Engineer: The target is ER membrane protein complex subunit 2 from Echinostoma caproni, possibly just one domain of it: MNHLTTQFKKSSRVHRLSGLYLEKKGRFEDAHAVYTQLLNEDPTNTLARKRMIAMLKAQRKITEAIDGLRQYLNT

The starting design is a 74-residue minibinder: SSERRRELRREIRKVERAFRRAVKKLDKAASSSPPSSPDDRIDHAERLEELRDDVDDTAFLLAYLRRELERAES

Predicted complex (target, then binder):
């Protein structure tokens, strides 16, 4: 196991927990930013993508949520 | 316009296919016997949740597109 693999696992776990906490507090824009960061680090992170779209829905940013879904379904 | 309506109908058909595929995958996974191993049961439950999300996401998009088509037809 190398340090890069360990660092990715720690960063992803910390960001996931932060996102879930922010969701529970109703801080949807902040949670969206956390999940976007996870996707920047790993574009194949399906959980982060689904949570990002859920946060857009929660913020009533329907057009952005729709665009995200269209992009996801086209891959 | 007629071009907008045509685009919406094409996209609706595409998303309807994605919805049917998602439902089929969920049904197949939900009909499988649960794994015996605790770790494998956790993976199975996560897979089921992912498939349920896929169904929900395609249904959400489909509902949106159908409303857009109604608007374009009025």
């Amino acid at each position: 196991m190398n340090h890069l693999t360990t660092q990715f696992k720690k960063s992803s776990r910390v960001h996931r927990l932060s996102g879930l906490y922010l969701e529970k507090k109703g801080r949807f824009e902040d949670a969206h930013a956390v999940y976007t960061q996870l996707l920047n680090e790993d574009p194949t992170n399906t959980l982060a993508r689904k949570r990002m779209i859920a946060m857009l829905k929660a913020q009533r940013k329907i057009t952005e949520a729709i665009d995200g879904l269209r992009q996801y379904l086209n891959t | 316009s007629s071009e907008r309506r045509r685009e919406l109908r094409r996209e609706i058909r595409k998303v309807e296919r994605a919805f049917r595929r998602a439902v089929k995958k969920l049904d197949k996974a939900a009909s499988s016997s649960p794994p015996s191993s605790p770790d494998d049961r956790i993976d199975h439950a996560e897979r089921l949740e992912e498939l349920r999300d896929d169904v929900d996401d395609t249904a959400f998009l489909l509902a949106y597109l159908r409303r857009e088509l109604e608007r374009a037809e009025s």

How does it sit?

Analyst: Mostly on its second helix. There, binder Phe60, Leu61 and Tyr64 cover a hydrophobic patch formed by the target's Ile62, Ile66 and Leu69, and binder Thr58 touches target Leu73. Binder Asp54 and Asp57 form salt bridges with target Lys50, and Asp57 also with target Lys57. From the first helix, Glu11 pairs with target Arg70 and Lys14 hydrogen-bonds to target Asn74. All structures and binding effects here are computed, and none is tested experimentally.

Engineer: Say we put Lys14→Met, Asp53→Pro and Asp54→Glu into the binder. Gain, loss or no real change?

Analyst: A predicted loss. Lys14 bonds to target Asn74, while both aspartates meet target Lys50. The variant has no reliable placement. Proline may disrupt the second helix, but the mutations come together, so blame is uncertain.

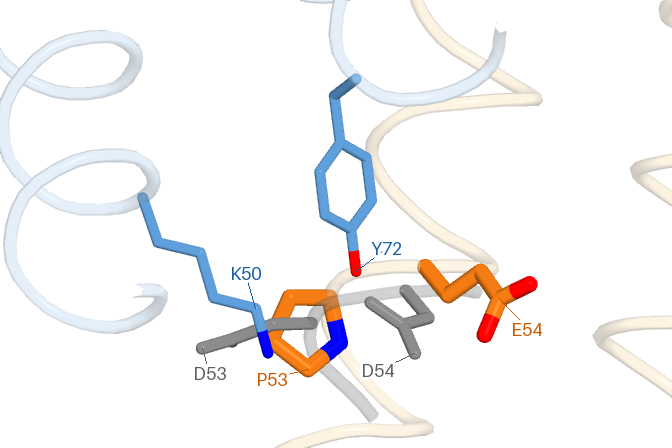
Asp54→Glu and Asp53→Pro near target Lys50 and Tyr72, with old side chains gray, new ones orange and target residues blue. Each close-up shows one of several predicted models, with close polar atoms joined by dashes; the text goes by what most predictions agree on, which may be fewer bonds.

Engineer: Does Leu61→Arg raise binding?

Analyst: No, it is predicted to lower it. Leucine rests against target Ile66 and Leu69, and with arginine no dependable complex emerges. A charge probably suits that greasy surface badly.

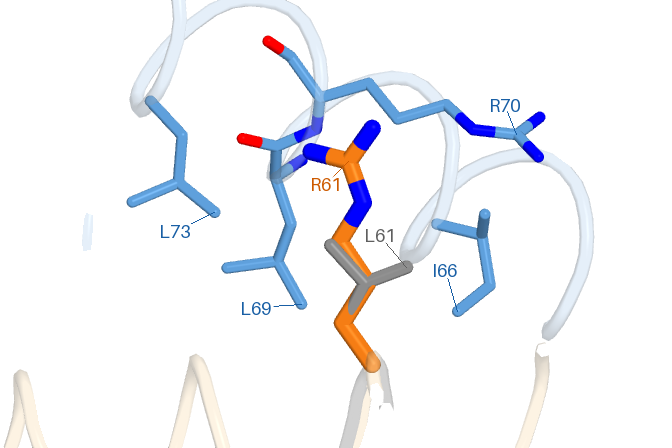
Leu61→Arg overlaid on the earlier pose, with target Ile66, Leu69, Arg70 and Leu73.

Engineer: My colleague thinks Leu61→Lys binds more poorly than the incumbent, our best design so far. Is that true?

Analyst: The predictions agree. The binder's position again becomes uncertain. Lysine is slimmer than arginine, but would still bring a charge to the same hydrophobic patch.

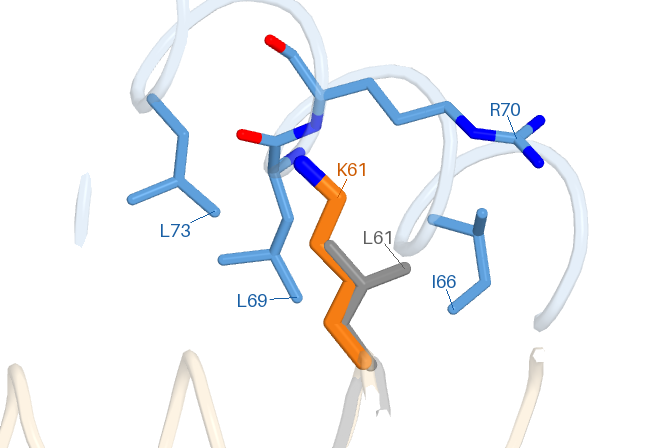
Leu61→Lys overlaid on the earlier pose, with target Ile66, Leu69, Arg70 and Leu73.

Engineer: Suppose we combine Asp57→Met, Phe60→His and Tyr64→Phe. Which way does binding go?

Analyst: Down, by prediction, and the new contacts are unresolved. This step replaces Asp57's salt bridges, the Phe60 ring that spans the target patch, and the tyrosine on target Ile66. The more polar histidine is a suspect, though nothing isolates it.

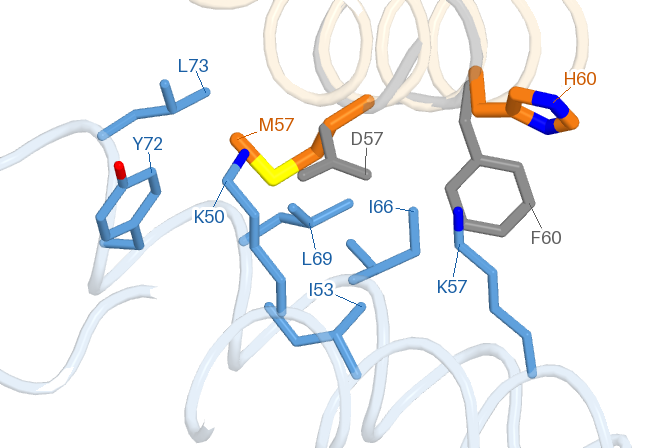
Phe60→His and Asp57→Met overlaid on the earlier pose, near target Lys50, Ile53, Lys57, Ile66 and Leu69.

Engineer: Do Lys14→Arg, Asp57→Glu and Thr58→Ile strengthen binding?

Analyst: They don't; the estimate falls. The original residues reach target Asn74, the two lysines and Leu73, respectively. These are fairly mild swaps, and without a trustworthy structure the contacts don't explain the loss.

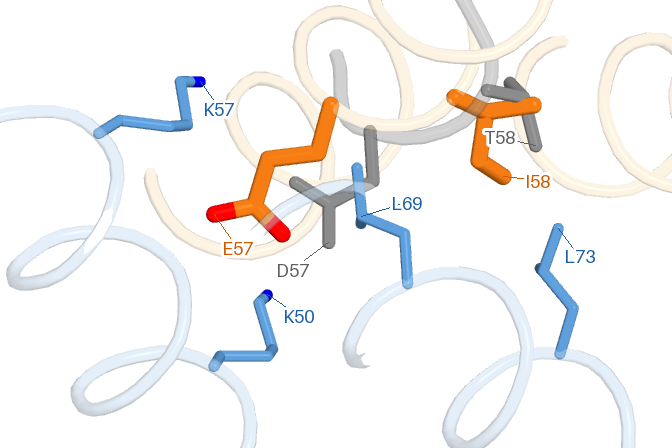
Asp57→Glu and Thr58→Ile with target Lys50, Lys57, Leu69 and Leu73.

Engineer: My colleague expects Asp53→Leu to trail the incumbent. Your opinion?

Analyst: It is predicted to bind more strongly. Aspartate lies against target Lys50 without a salt bridge. Leucine keeps that contact and adds target Leu47, plausibly a better match for those hydrocarbon surfaces. Binder Glu46 and Glu49 also reach target Leu47, and Glu46 pairs with target Arg16. This becomes the incumbent.

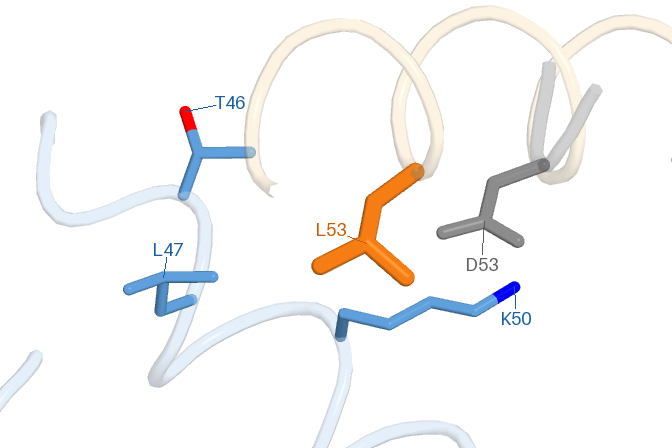
Asp53→Leu with target Thr46, Leu47 and Lys50.

Engineer: Say we add Lys14→Arg, Tyr64→Trp and Glu70→Gly. Gain, loss or neither?

Analyst: A predicted gain. Arg14 keeps the hydrogen bond to target Asn74 and adds one to the backbone of target Leu73. The broader Trp64 ring extends from target Ile66 to Arg70. Binder position 70 has no lasting contact either way, while binder Glu49 gains a salt bridge with target Arg16. The credit can't be divided, and all three mutations carry forward.

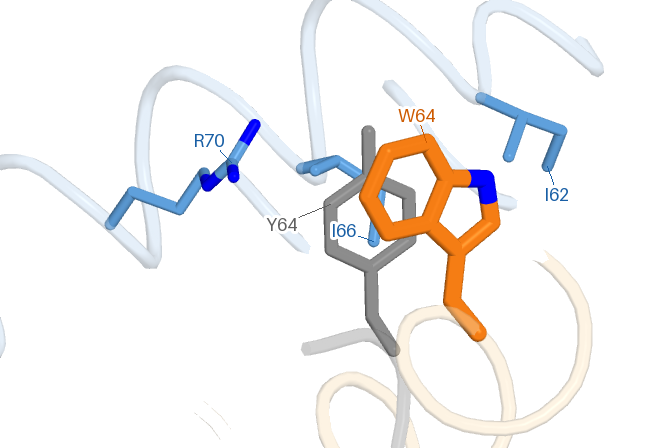
Tyr64→Trp with target Ile62, Ile66 and Arg70.

Engineer: Is binding raised by Glu49→Arg, Leu53→Ala and Leu61→Val?

Analyst: No, the modeled binding drops sharply, with no settled arrangement. Arginine reverses a charge paired with target Arg16, and the smaller side chains would cover less of target Lys50 and the hydrophobic patch. Any of these could contribute.

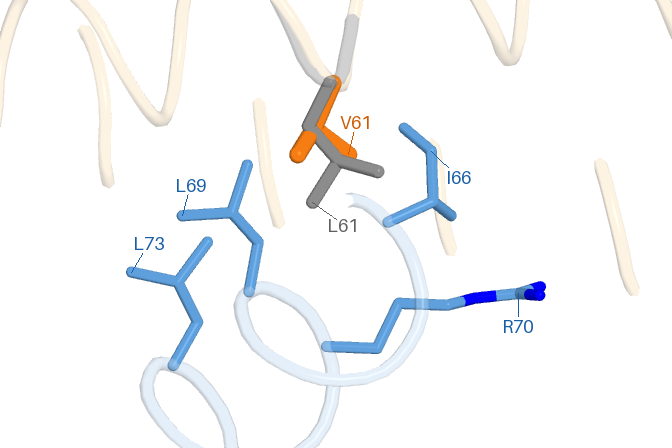
Leu61→Val overlaid on the earlier pose, with target Ile66, Leu69, Arg70 and Leu73.

Engineer: Is my colleague right that Asp39→His, Asp54→Glu and Trp64→Gln make a poorer binder?

Analyst: Yes, far poorer in the predictions. Asp39 has no persistent contact, Asp54 pairs with target Lys50, and Trp64 covers target Ile66 and Arg70. The variant can't be placed reliably. Losing the large ring may matter, but this step alone can't establish that.

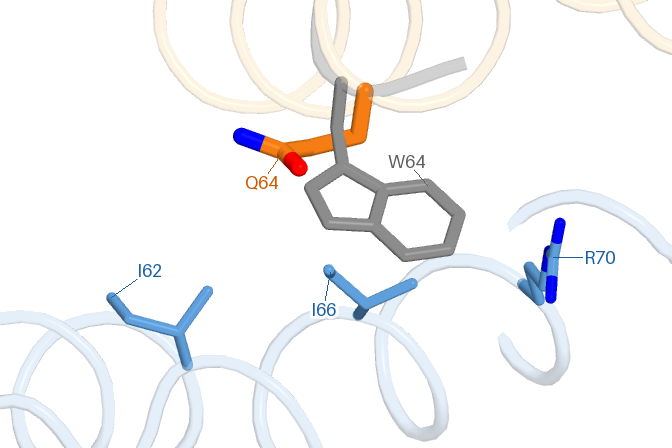
Trp64→Gln with target Ile62, Ile66 and Arg70.

Engineer: Take Glu46→Lys, Asp57→Ser and Leu61→Lys together. Gain, loss or no change?

Analyst: A large predicted loss, with the docking left undetermined. Glu46 pairs with target Arg13 and Arg16, which would probably repel lysine. Serine can't keep the salt bridge to target Lys57, and Leu61→Lys is already unfavorable alone in the starting design.

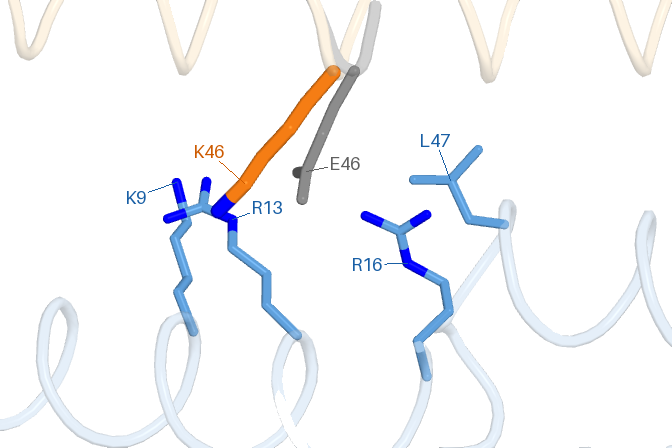
Glu46→Lys overlaid on the earlier pose, with target Lys9, Arg13, Arg16 and Leu47.

Engineer: Does Leu53→Asn improve binding?

Analyst: It doesn't; predicted binding falls steeply. In the incumbent, leucine leans on target Lys50, whereas asparagine yields no credible complex. Like the original aspartate, it is short and polar, suggesting that this spot prefers a nonpolar partner for the lysine's hydrocarbon stem.

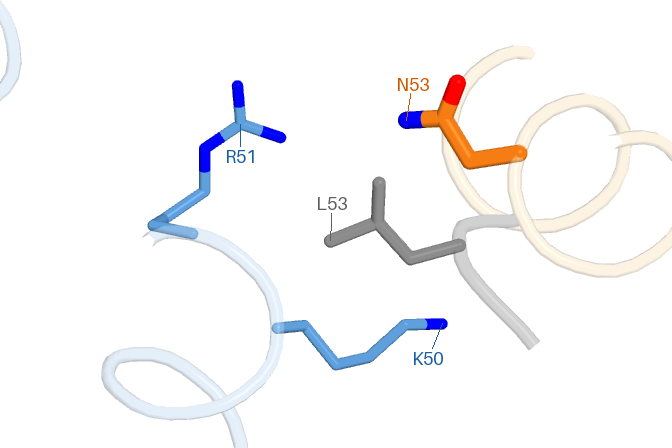
Leu53→Asn with target Lys50 and Arg51.

Engineer: My colleague suspects Asp57→Lys is weaker than the incumbent. Is it?

Analyst: Much weaker, by prediction. Aspartate pairs with target Lys57 and touches target Leu69. The variant's position is unclear, but a positive charge between target Lys50 and Lys57 would likely be repelled.

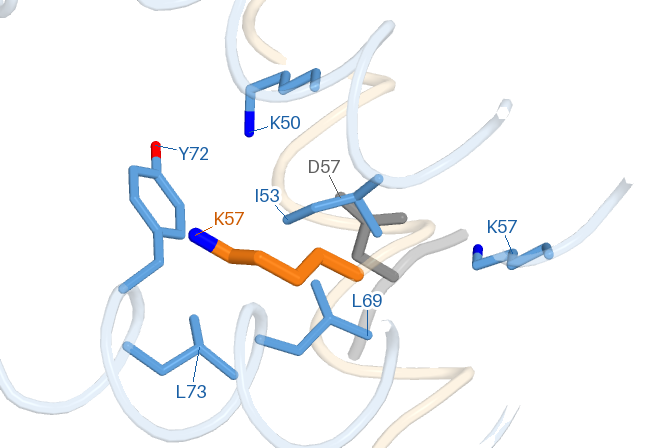
Asp57→Lys overlaid on the earlier pose, near target Lys50, Ile53, Lys57 and Leu69.

Engineer: Say we engineer in Phe60→Glu. Gain, loss or no real change?

Analyst: A large loss is predicted, and no convincing pose remains. The ring touches target Lys57, Ile62, Ile66 and Leu69. Glutamate might pair with the lysine, but presumably can't replace that hydrophobic cover.

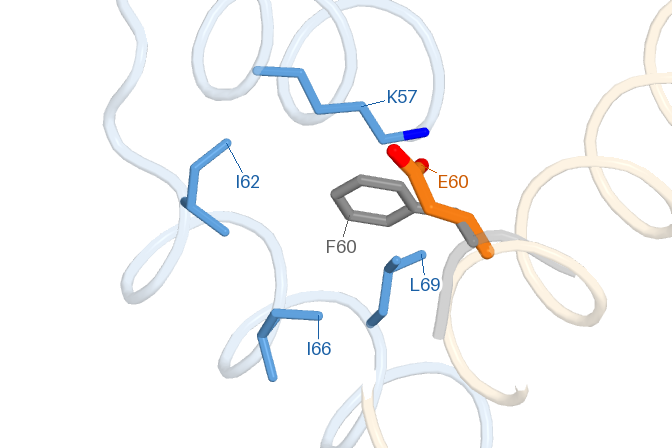
Phe60→Glu with target Lys57, Ile62, Ile66 and Leu69.

Engineer: Does Trp64→Gln alone raise binding?

Analyst: No, it lowers the estimate greatly. Glutamine still touches target Ile66 but loses Arg70. Binder Glu49 lets go of target Arg16 and Leu47, and binder Glu46 no longer rests against target Arg13, although binder Glu50 gains a salt bridge with target Lys50. The ring seems to steady the wider interface, and its removal could account for the earlier combined loss.

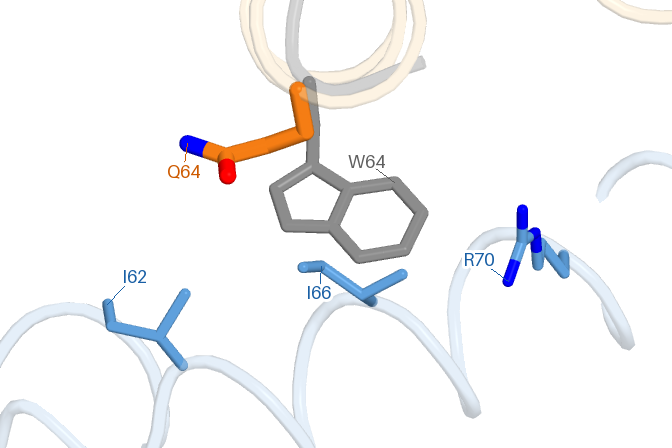
Trp64→Gln with target Ile62, Ile66 and Arg70.

Engineer: My colleague believes Leu61→Phe binds more poorly than the incumbent. Do you agree?

Analyst: Yes, it is computed to be weaker. Phenylalanine keeps target Ile66, Leu69 and Arg70 and adds Leu73, and binder Glu50 pairs with target Lys50. However, binder Ile42 and Glu46 lose their packing against target Arg13, and Glu46 also leaves target Leu47. The extra bulk may shift the helix, so a local gain in contact can carry a distant cost.

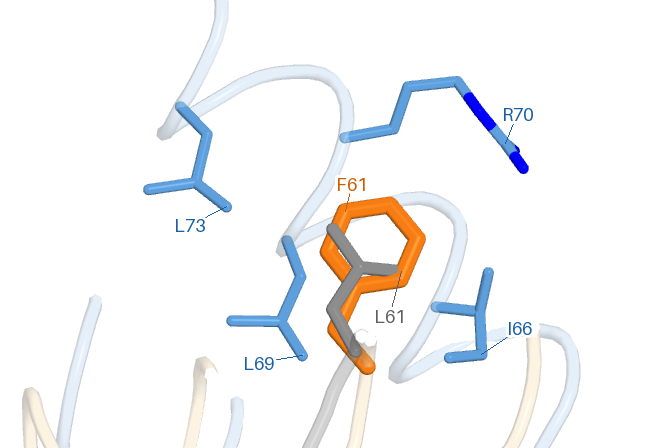
Leu61→Phe with target Ile66, Leu69, Arg70 and Leu73.

Engineer: Suppose we make Asp57→Leu. Gain, loss or neither?

Analyst: A large predicted gain. Leucine gives up the salt bridge to target Lys57, keeps Leu69, and nestles against target Lys50 and Ile53. Binder Glu46 settles against target Arg16, Glu49 pairs with target Arg51, and Glu50 hydrogen-bonds to target Thr46, while Thr58 loses target Leu73. Filling this partly hydrophobic site appears to outweigh the ion pair. The earlier methionine here came with other mutations, so its loss doesn't contradict that. Leu57 joins the incumbent.

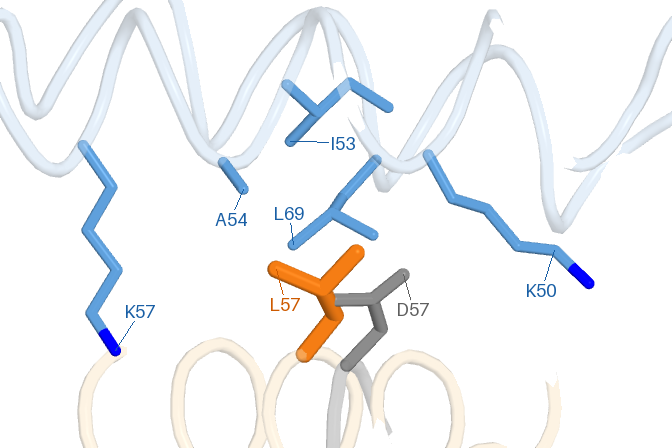
Asp57→Leu with target Lys50, Ile53, Ala54, Lys57 and Leu69.

Engineer: Which design is best overall?

Analyst: That one, carrying Lys14→Arg, Asp53→Leu, Asp57→Leu, Tyr64→Trp and Glu70→Gly. It is predicted to bind far better than the start, with a confidently modeled interface. Its sequence is: SSERRRELRREIRRVERAFRRAVKKLDKAASSSPPSSPDDRIDHAERLEELRLDVDLTAFLLAWLRRELGRAES

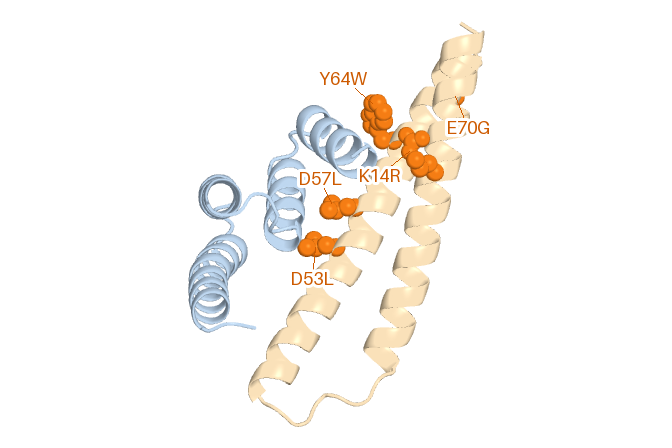
The final complex, with the target pale blue, the binder pale orange and side chains that differ from the start as orange spheres.

Engineer: What does this target want from a binder?

Analyst: The predictions favor a hydrophobic stripe along the binder's second helix. Leu53 and Leu57 lie against target Lys50, with Leu57 reaching target Ile53 and Leu69. Phe60 and Leu61 cover the patch around target Ile66 and Leu69, and Trp64 spans target Ile66 and Arg70.

Acidic residues complement the stripe: binder Asp43, Glu46 and Glu49 face the target's Lys9, Arg13, Arg16 and Arg51, while binder Glu50 and Asp54 pair with target Lys50. On the first helix, Glu11 and Arg14 hold target Arg70 and Asn74, though most of these polar contacts are never probed singly.

The predictions argue against positive charge at binder positions 57 and 61, short polar residues at 53, replacing the rings at 60 and 64 with polar side chains, and enlarging Leu61 to phenylalanine.